The site addressed here on Lactobacillus dihydrofolate reductase poses a mixed chemical problem. Its loops and helices present leucines, prolines and aromatic rings among charged side chains, so a binder must cover nonpolar surface without stranding polar groups away from water. The candidates were variants of a helical minibinder of 78 residues. All structures and binding outcomes below were computed, and none was measured.

Target sequence: MIRFIWAEDEDGCIGYRGALPWHLPADLKHFKELTSNHIIVMGRKTFDSFPGLLPKRKHIILSTNPILQRRYQDNSRVKVFSQIKQLKNWIEDHTEETIDIIGGAEVFKEFKDDVDVLEKTKIHHIFKCDTWMPELKYEDFKLVNSESHRPDENNKFDYDFLEYKRI

Starting binder sequence: MKKLEKLSIELGELGMEALEKAYDRGEEKFIKLIFKIHYLAMFFFMEFVGEDQPESALKQIEKDLRELIAEAKKILAQ

In silico complex, binder last:
Amino acid sequence: MIRFIWAEDEDGCIGYRGALPWHLPADLKHFKELTSNHIIVMGRKTFDSFPGLLPKRKHIILSTNPILQRRYQDNSRVKVFSQIKQLKNWIEDHTEETIDIIGGAEVFKEFKDDVDVLEKTKIHHIFKCDTWMPELKYEDFKLVNSESHRPDENNKFDYDFLEYKRI
Amino acid sequence: MKKLEKLSIELGELGMEALEKAYDRGEEKFIKLIFKIHYLAMFFFMEFVGEDQPESALKQIEKDLRELIAEAKKILAQ
């Protein structure tokens, strides 16, 4: 099963200068809960935004950087693929696993026709932005869950957790 | 843990100010600050919240949060 896990603003913004353009602790907690004990798939820039390996997750990284491959070649929680075809073939051999694609934009684009479940955080604000979520064919999906949240002491924006399943 | 969450909130507010200045001025110091803030927030929420931690780790993360808050205030005052 392939899932997309991401947060975006009203305009579909997912980043600015390699960072999230928001501070939303509830979304970080949501991300941890969704992805724990799963395989997470990401590009190099997304991997570089993390403080290190996330606990309880297997990291699959799409990157042509040979230094990254050598650094993690002996780490059982990390696998690096230099070509998208190799990654897709590997995923096809692991169909019993939950595979969470967590970005960036180019990795989402490569899997937009293969994804089964969308786990979207929609943040009701417009942030400064240089990176957007690729266009998805939402007509191919059914909204199956929606949780609306108002701002609180720790979270300064309205946001929704949205789950879509491919029809 | 309430004390650490309050420090994280303050840091997040400084991060939003840094983001606005980065957009308006384009200066690399604000971009670097946003990265440091995001990095520490990710570490705090992924590693500490909902997990048992020794007292020494809690003291260290508090020190790290307070130091970055002070650094952020200095940079944002420039």

Each edit was made on the template, the best design up to that round.

## Round 1: Met46→Tyr

By the model's reckoning, the Met46→Tyr variant was a weaker binder than the template. Met46, in the binder's second helix, had rested against target Phe31 and Lys32, with a backbone hydrogen bond to the latter. The variant could not be placed reliably, so a poor fit of the rigid ring is only an inference.

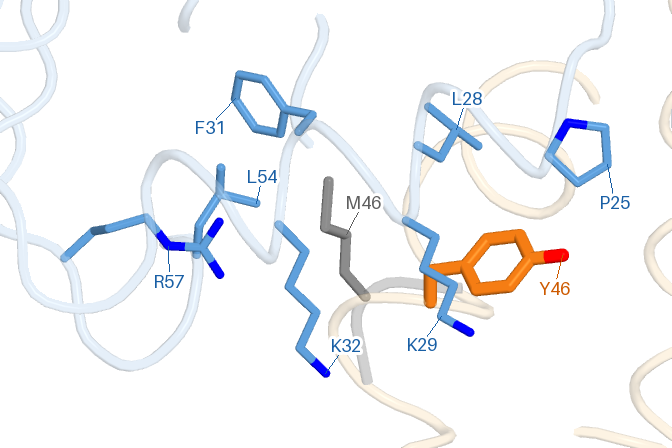
Met46→Tyr near target Phe31 and Lys32, with the old side chain gray, the new one orange and target residues blue. Each close-up shows one of several predicted models, with close polar atoms joined by dashes; the discussion ignores those that don't recur across predictions.

## Round 2: Ile31→Trp

With Ile31→Trp, binding was expected to decrease relative to the template. Ile31, in the second helix, had contacted Arg17 in a target loop. No dependable structure emerged, although the indole may have been too bulky there.

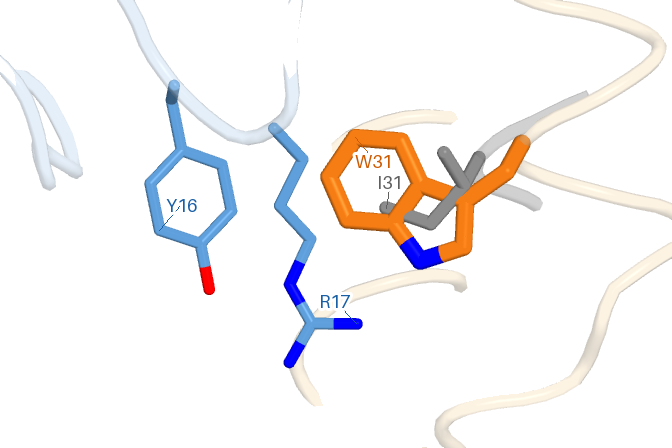
Ile31→Trp beside target Tyr16 and Arg17.

## Round 3: Ile9→Met

The Ile9→Met variant likely ranked below the template in predicted binding. Ile9, in the first helix, had lain against target Asn154. Methionine offered that polar neighbor another nonpolar chain, but its placement was too uncertain to explain the loss.

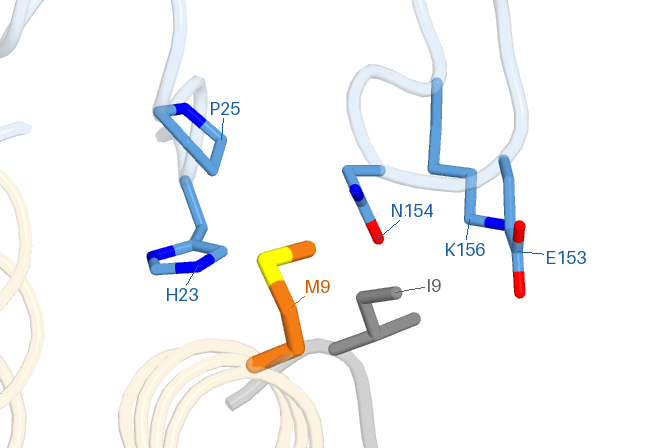
Ile9→Met near target His23, Pro25 and Asn154.

## Round 4: Met46→Trp

Following Met46→Trp, the binder was predicted to hold the target less tightly. No trustworthy arrangement replaced the methionine's contacts with target Phe31 and Lys32. Together with the tyrosine result, this suggested that large aromatics suited the position poorly.

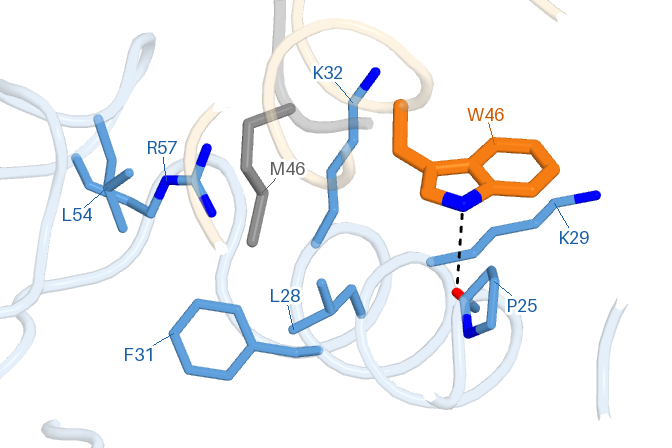
Met46→Trp with target Leu28, Phe31 and Lys32.

## Round 5: Phe45→Tyr

If tested, Phe45→Tyr was expected to come out ahead of the template, and it was carried forward. This second-helix ring kept its contacts with Pro25 and Leu28 on a target helix and now also reached Lys29. Elsewhere, binder Ser8 gained a backbone hydrogen bond to target His23, and binder Tyr23 and His38 met target Tyr16 and Ala19, respectively. The hydroxyl plausibly extended the ring toward a polar rim while preserving its nonpolar packing.

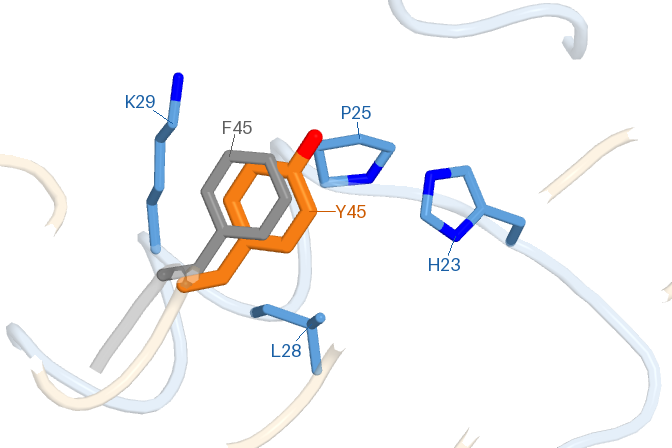
Phe45→Tyr against target Pro25, Leu28 and Lys29.

## Round 6: Gly12→Gln

The model rated Gly12→Gln a far weaker binder than the template. Gly12, in the first helix, had only grazed target His23. The variant's geometry was unresolved, but the absence of a side chain may have been what let the helix approach closely.

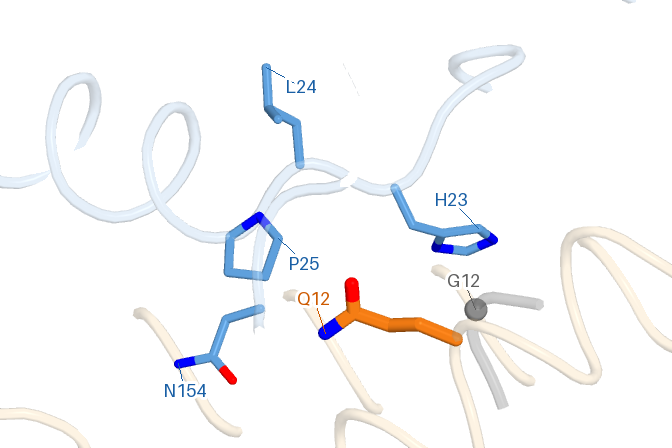
Gly12→Gln near target His23, Leu24 and Pro25.

## Round 7: Ile9→Asn

Once Ile9→Asn was introduced, binding was expected to increase greatly, and the variant became the template. Isoleucine had touched target Pro25 and Asn154, whereas asparagine stayed against Asn154 and hydrogen-bonded to both it and target His23. Binder Met16 also gained contact with target Phe157, while the bond from binder Ser8 and a salt bridge between binder Glu51 and target Lys56 disappeared. The short amide probably satisfied polar partners that neither isoleucine nor methionine could.

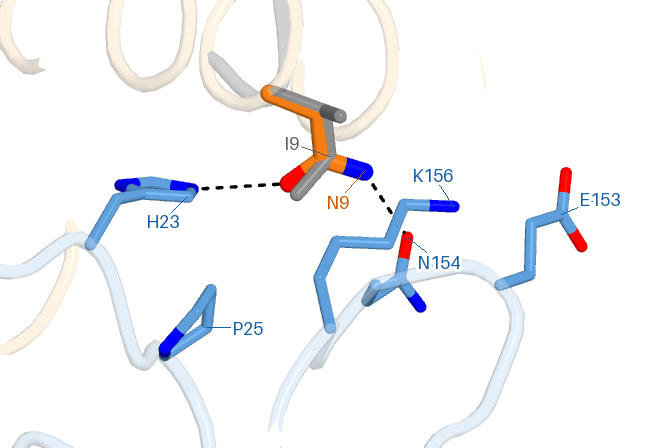
Ile9→Asn with target His23, Pro25 and Asn154.

## Round 8: Met46→Glu

With Met46→Glu, the design likely ranked far below the template in modelled binding. In this template, methionine lay among target Leu28, Phe31 and Leu54. Glutamate instead touched target Lys32, Leu54 and Pro55, with a backbone hydrogen bond to Lys32 and a salt bridge to Arg57. Meanwhile, binder Glu5 lost its salt bridge to target Lys29, binder Asn9 its hydrogen bond to target His23, and binder Leu19 its contact with target Lys128. These scattered losses may have outweighed the new ion pair.

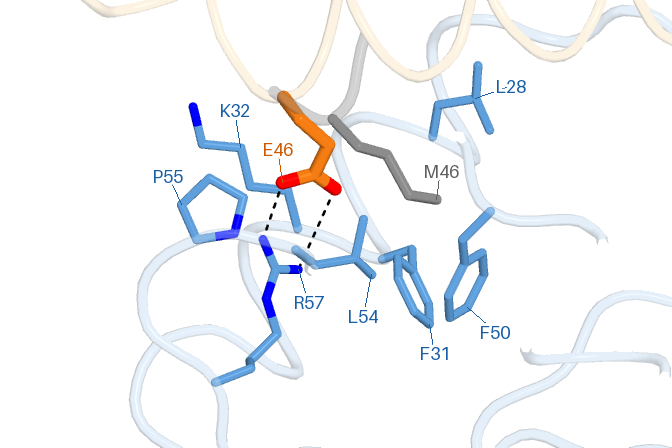
Met46→Glu among target Phe31, Lys32, Leu54 and Arg57.

## Round 9: Tyr23→Phe

After Tyr23→Phe, the computed binding was less tight than the template's. In the first helix, tyrosine had leaned on target Lys128, and phenylalanine touched both that residue and target Tyr16. The contacts did not explain the decline, though the hydroxyl may have suited a partly solvated edge.

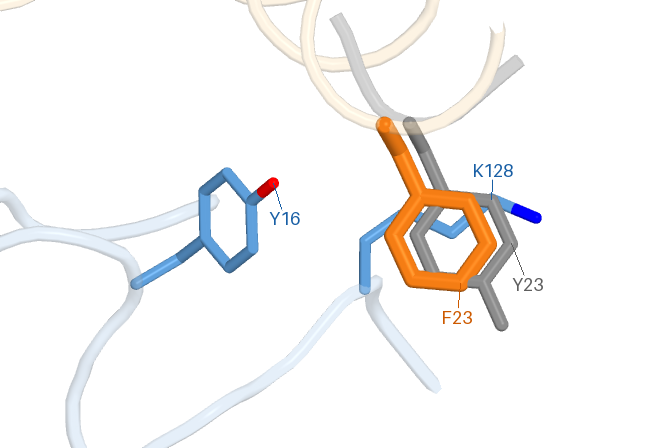
Tyr23→Phe beside target Tyr16 and Lys128.

## Round 10: Tyr45→Arg

In a test, Tyr45→Arg would be expected to fall far behind the template. Tyrosine had covered target Pro25, Leu28 and Lys29, while the arginine variant had no credible docking geometry. Removing the ring and bringing a positive charge near target Lys29 could both have contributed.

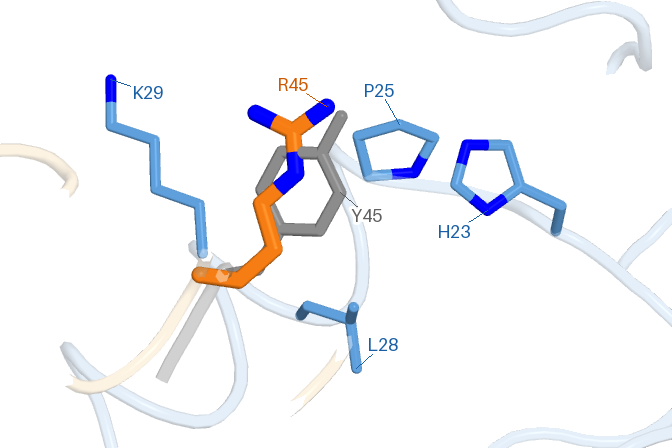
Tyr45→Arg near target Pro25, Leu28 and Lys29.

## Round 11: His38→Phe

As modelled, His38→Phe gave a weaker binder than the template. Both rings reached from the second helix to target Leu20 and Ser49, so the contacts left the difference unexplained. The smaller, polar imidazole was possibly a better neighbor for the serine.

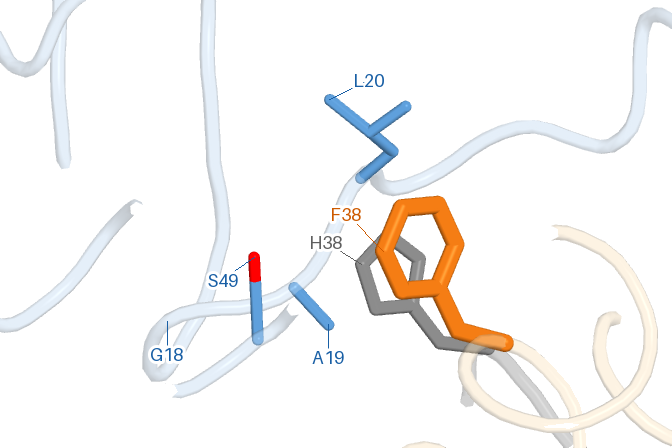
His38→Phe with target Ala19, Leu20 and Ser49.

## Round 12: Glu47→Leu

With Glu47→Leu in place, binding was expected to drop sharply relative to the template. Both side chains, late in the second helix, touched target Pro55, and no contact change accounted for so large an effect. Loss of negative charge near a basic stretch of the target was one possible cause.

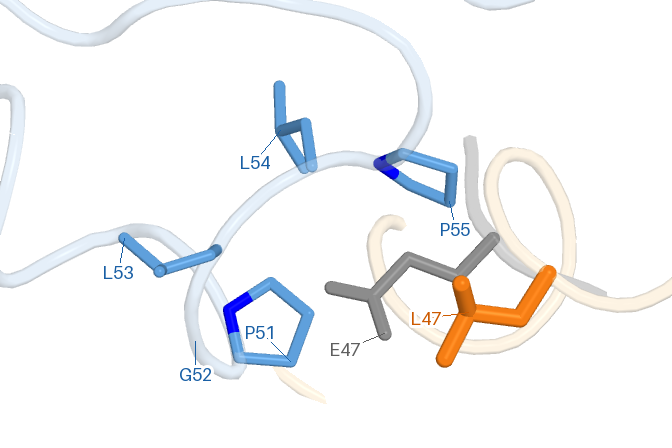
Glu47→Leu beside the target loop from Pro51 to Pro55.

## Round 13: Met46→Ala

Met46→Ala likely placed the binder far below the template in predicted affinity. Whereas methionine had engaged target Leu28, Phe31 and Leu54, alanine scarcely reached Leu28 and Lys32. Binder Glu5, Met16 and Leu19 also lost their respective links to target Lys29, Phe157 and Lys128. A methyl group was presumably too short to fill the space.

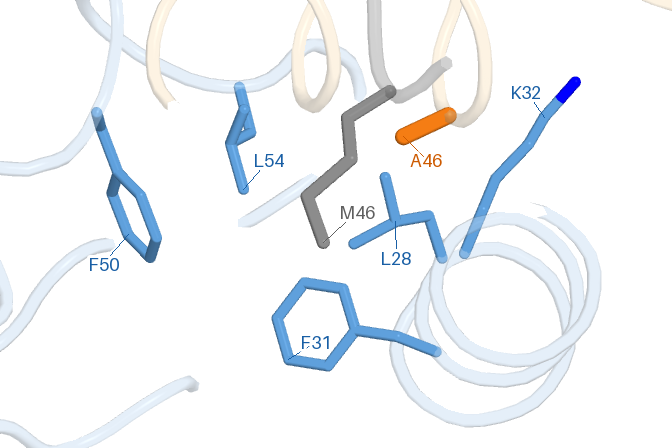
Met46→Ala among target Leu28, Phe31, Lys32 and Leu54.

## Round 14: Phe43→Ile

Following Phe43→Ile, the design was predicted to bind about as tightly as the template, which was left unchanged. Either second-helix residue rested on target Pro51, suggesting that this contact did not require an aromatic ring.

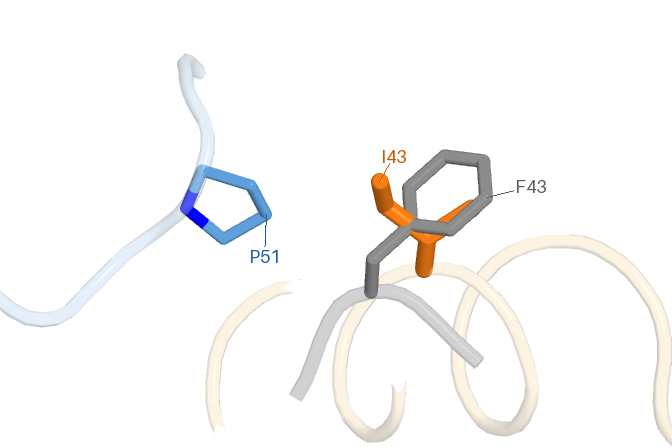
Phe43→Ile next to target Pro51.

## Round 15: Tyr39→Lys

If assayed, Tyr39→Lys was expected to finish ahead of the template, and the edit was retained. Tyrosine, in the second helix, had contacted target Phe50 and Pro51. Lysine kept both, added Ser49 and hydrogen-bonded to the backbone of target Asp48. Binder Met16 and Met42 gained contacts with target His23 and Leu54, respectively, and binder Tyr45 gained a backbone hydrogen bond to target Lys32. Lysine's methylenes apparently preserved the packing while its amine reached a carbonyl.

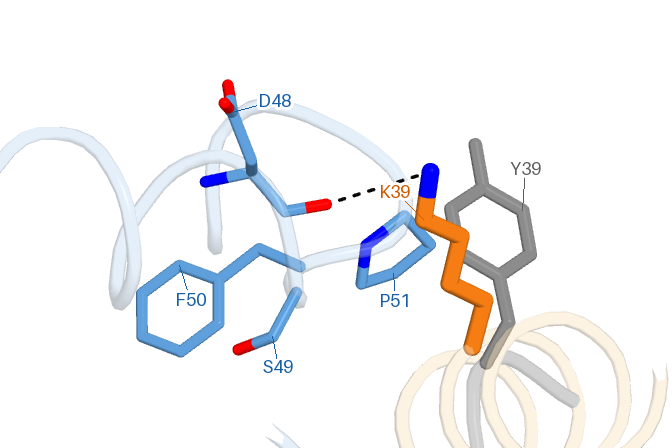
Tyr39→Lys with target Asp48, Ser49, Phe50 and Pro51.

## Round 16: Met46→Glu

By the model's estimate, Met46→Glu made a stronger binder than the Lys39 template, and it was kept. Methionine had contacted target Phe31 and Lys32. Glutamate preserved the packing and backbone hydrogen bond with Lys32, touched target Leu54 and formed a salt bridge with target Arg57. Binder Phe35 gained contact with target Ala19, and binder Met42 took over target Phe31.

The same salt bridge had appeared in round 8, where predicted binding fell steeply, so it could not alone explain the gain. The two templates differed only at binder position 39. Lys39 may have let the helix settle so that glutamate fitted without the earlier losses.

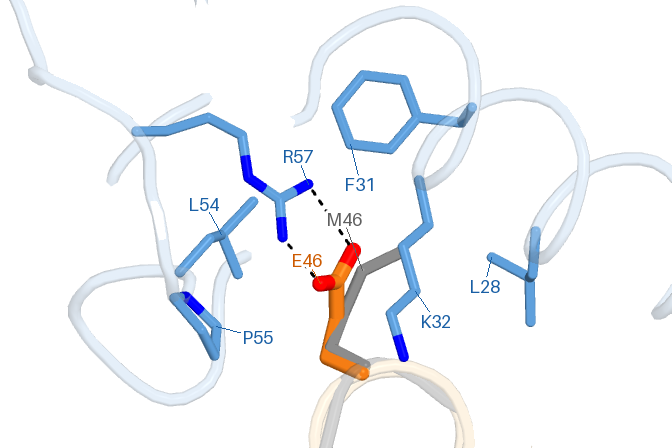
Met46→Glu near target Lys32, Leu54 and Arg57.

## The resulting design

The best design overall carried Ile9→Asn/Tyr39→Lys/Phe45→Tyr/Met46→Glu. It ranked far above the start in predicted binding, and its interface was modelled with confidence.

Final binder sequence: MKKLEKLSNELGELGMEALEKAYDRGEEKFIKLIFKIHKLAMFFYEEFVGEDQPESALKQIEKDLRELIAEAKKILAQ

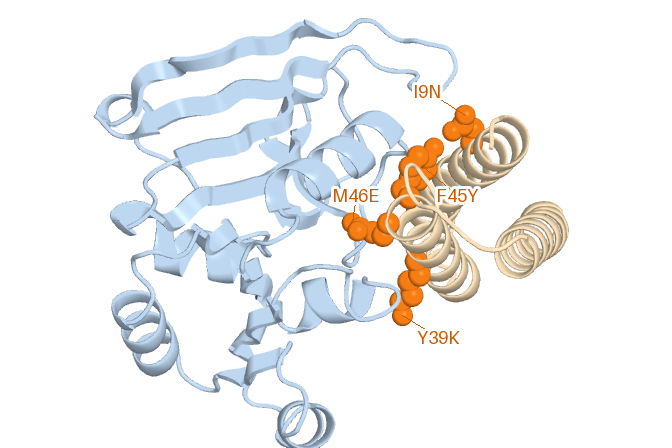
The final complex, with the target pale blue, the binder pale orange and side chains that differ from the start as orange spheres.

## What the target wants

On the binder's first helix, the predictions favored a short amide at position 9, facing target His23 and Asn154, along with glycine at 12 and tyrosine at 23. On the second helix, they favored lysine at 39, reaching the backbone of target Asp48, and tyrosine at 45, across target Pro25, Leu28 and Lys29. Glutamate at 46, paired with target Arg57, was preferred only alongside binder Lys39; with Tyr39, methionine was the best residue tried. Binder Ile31, His38 and Glu47 each outperformed their one tested replacement, while position 43 accepted either phenylalanine or isoleucine. Binder Met16, Leu19, Phe35 and Met42 supplied further modelled packing, and Glu5, Glu28 and Glu51 paired with basic target residues, but none was varied.

The predictions most strongly disfavored glutamine at binder position 12, arginine at 45, leucine at 47, and alanine at 46, as well as Glu46 combined with Tyr39. They also argued against large aromatics at 31 and 46, methionine at 9, and phenylalanine in place of the polar rings at 23 and 38.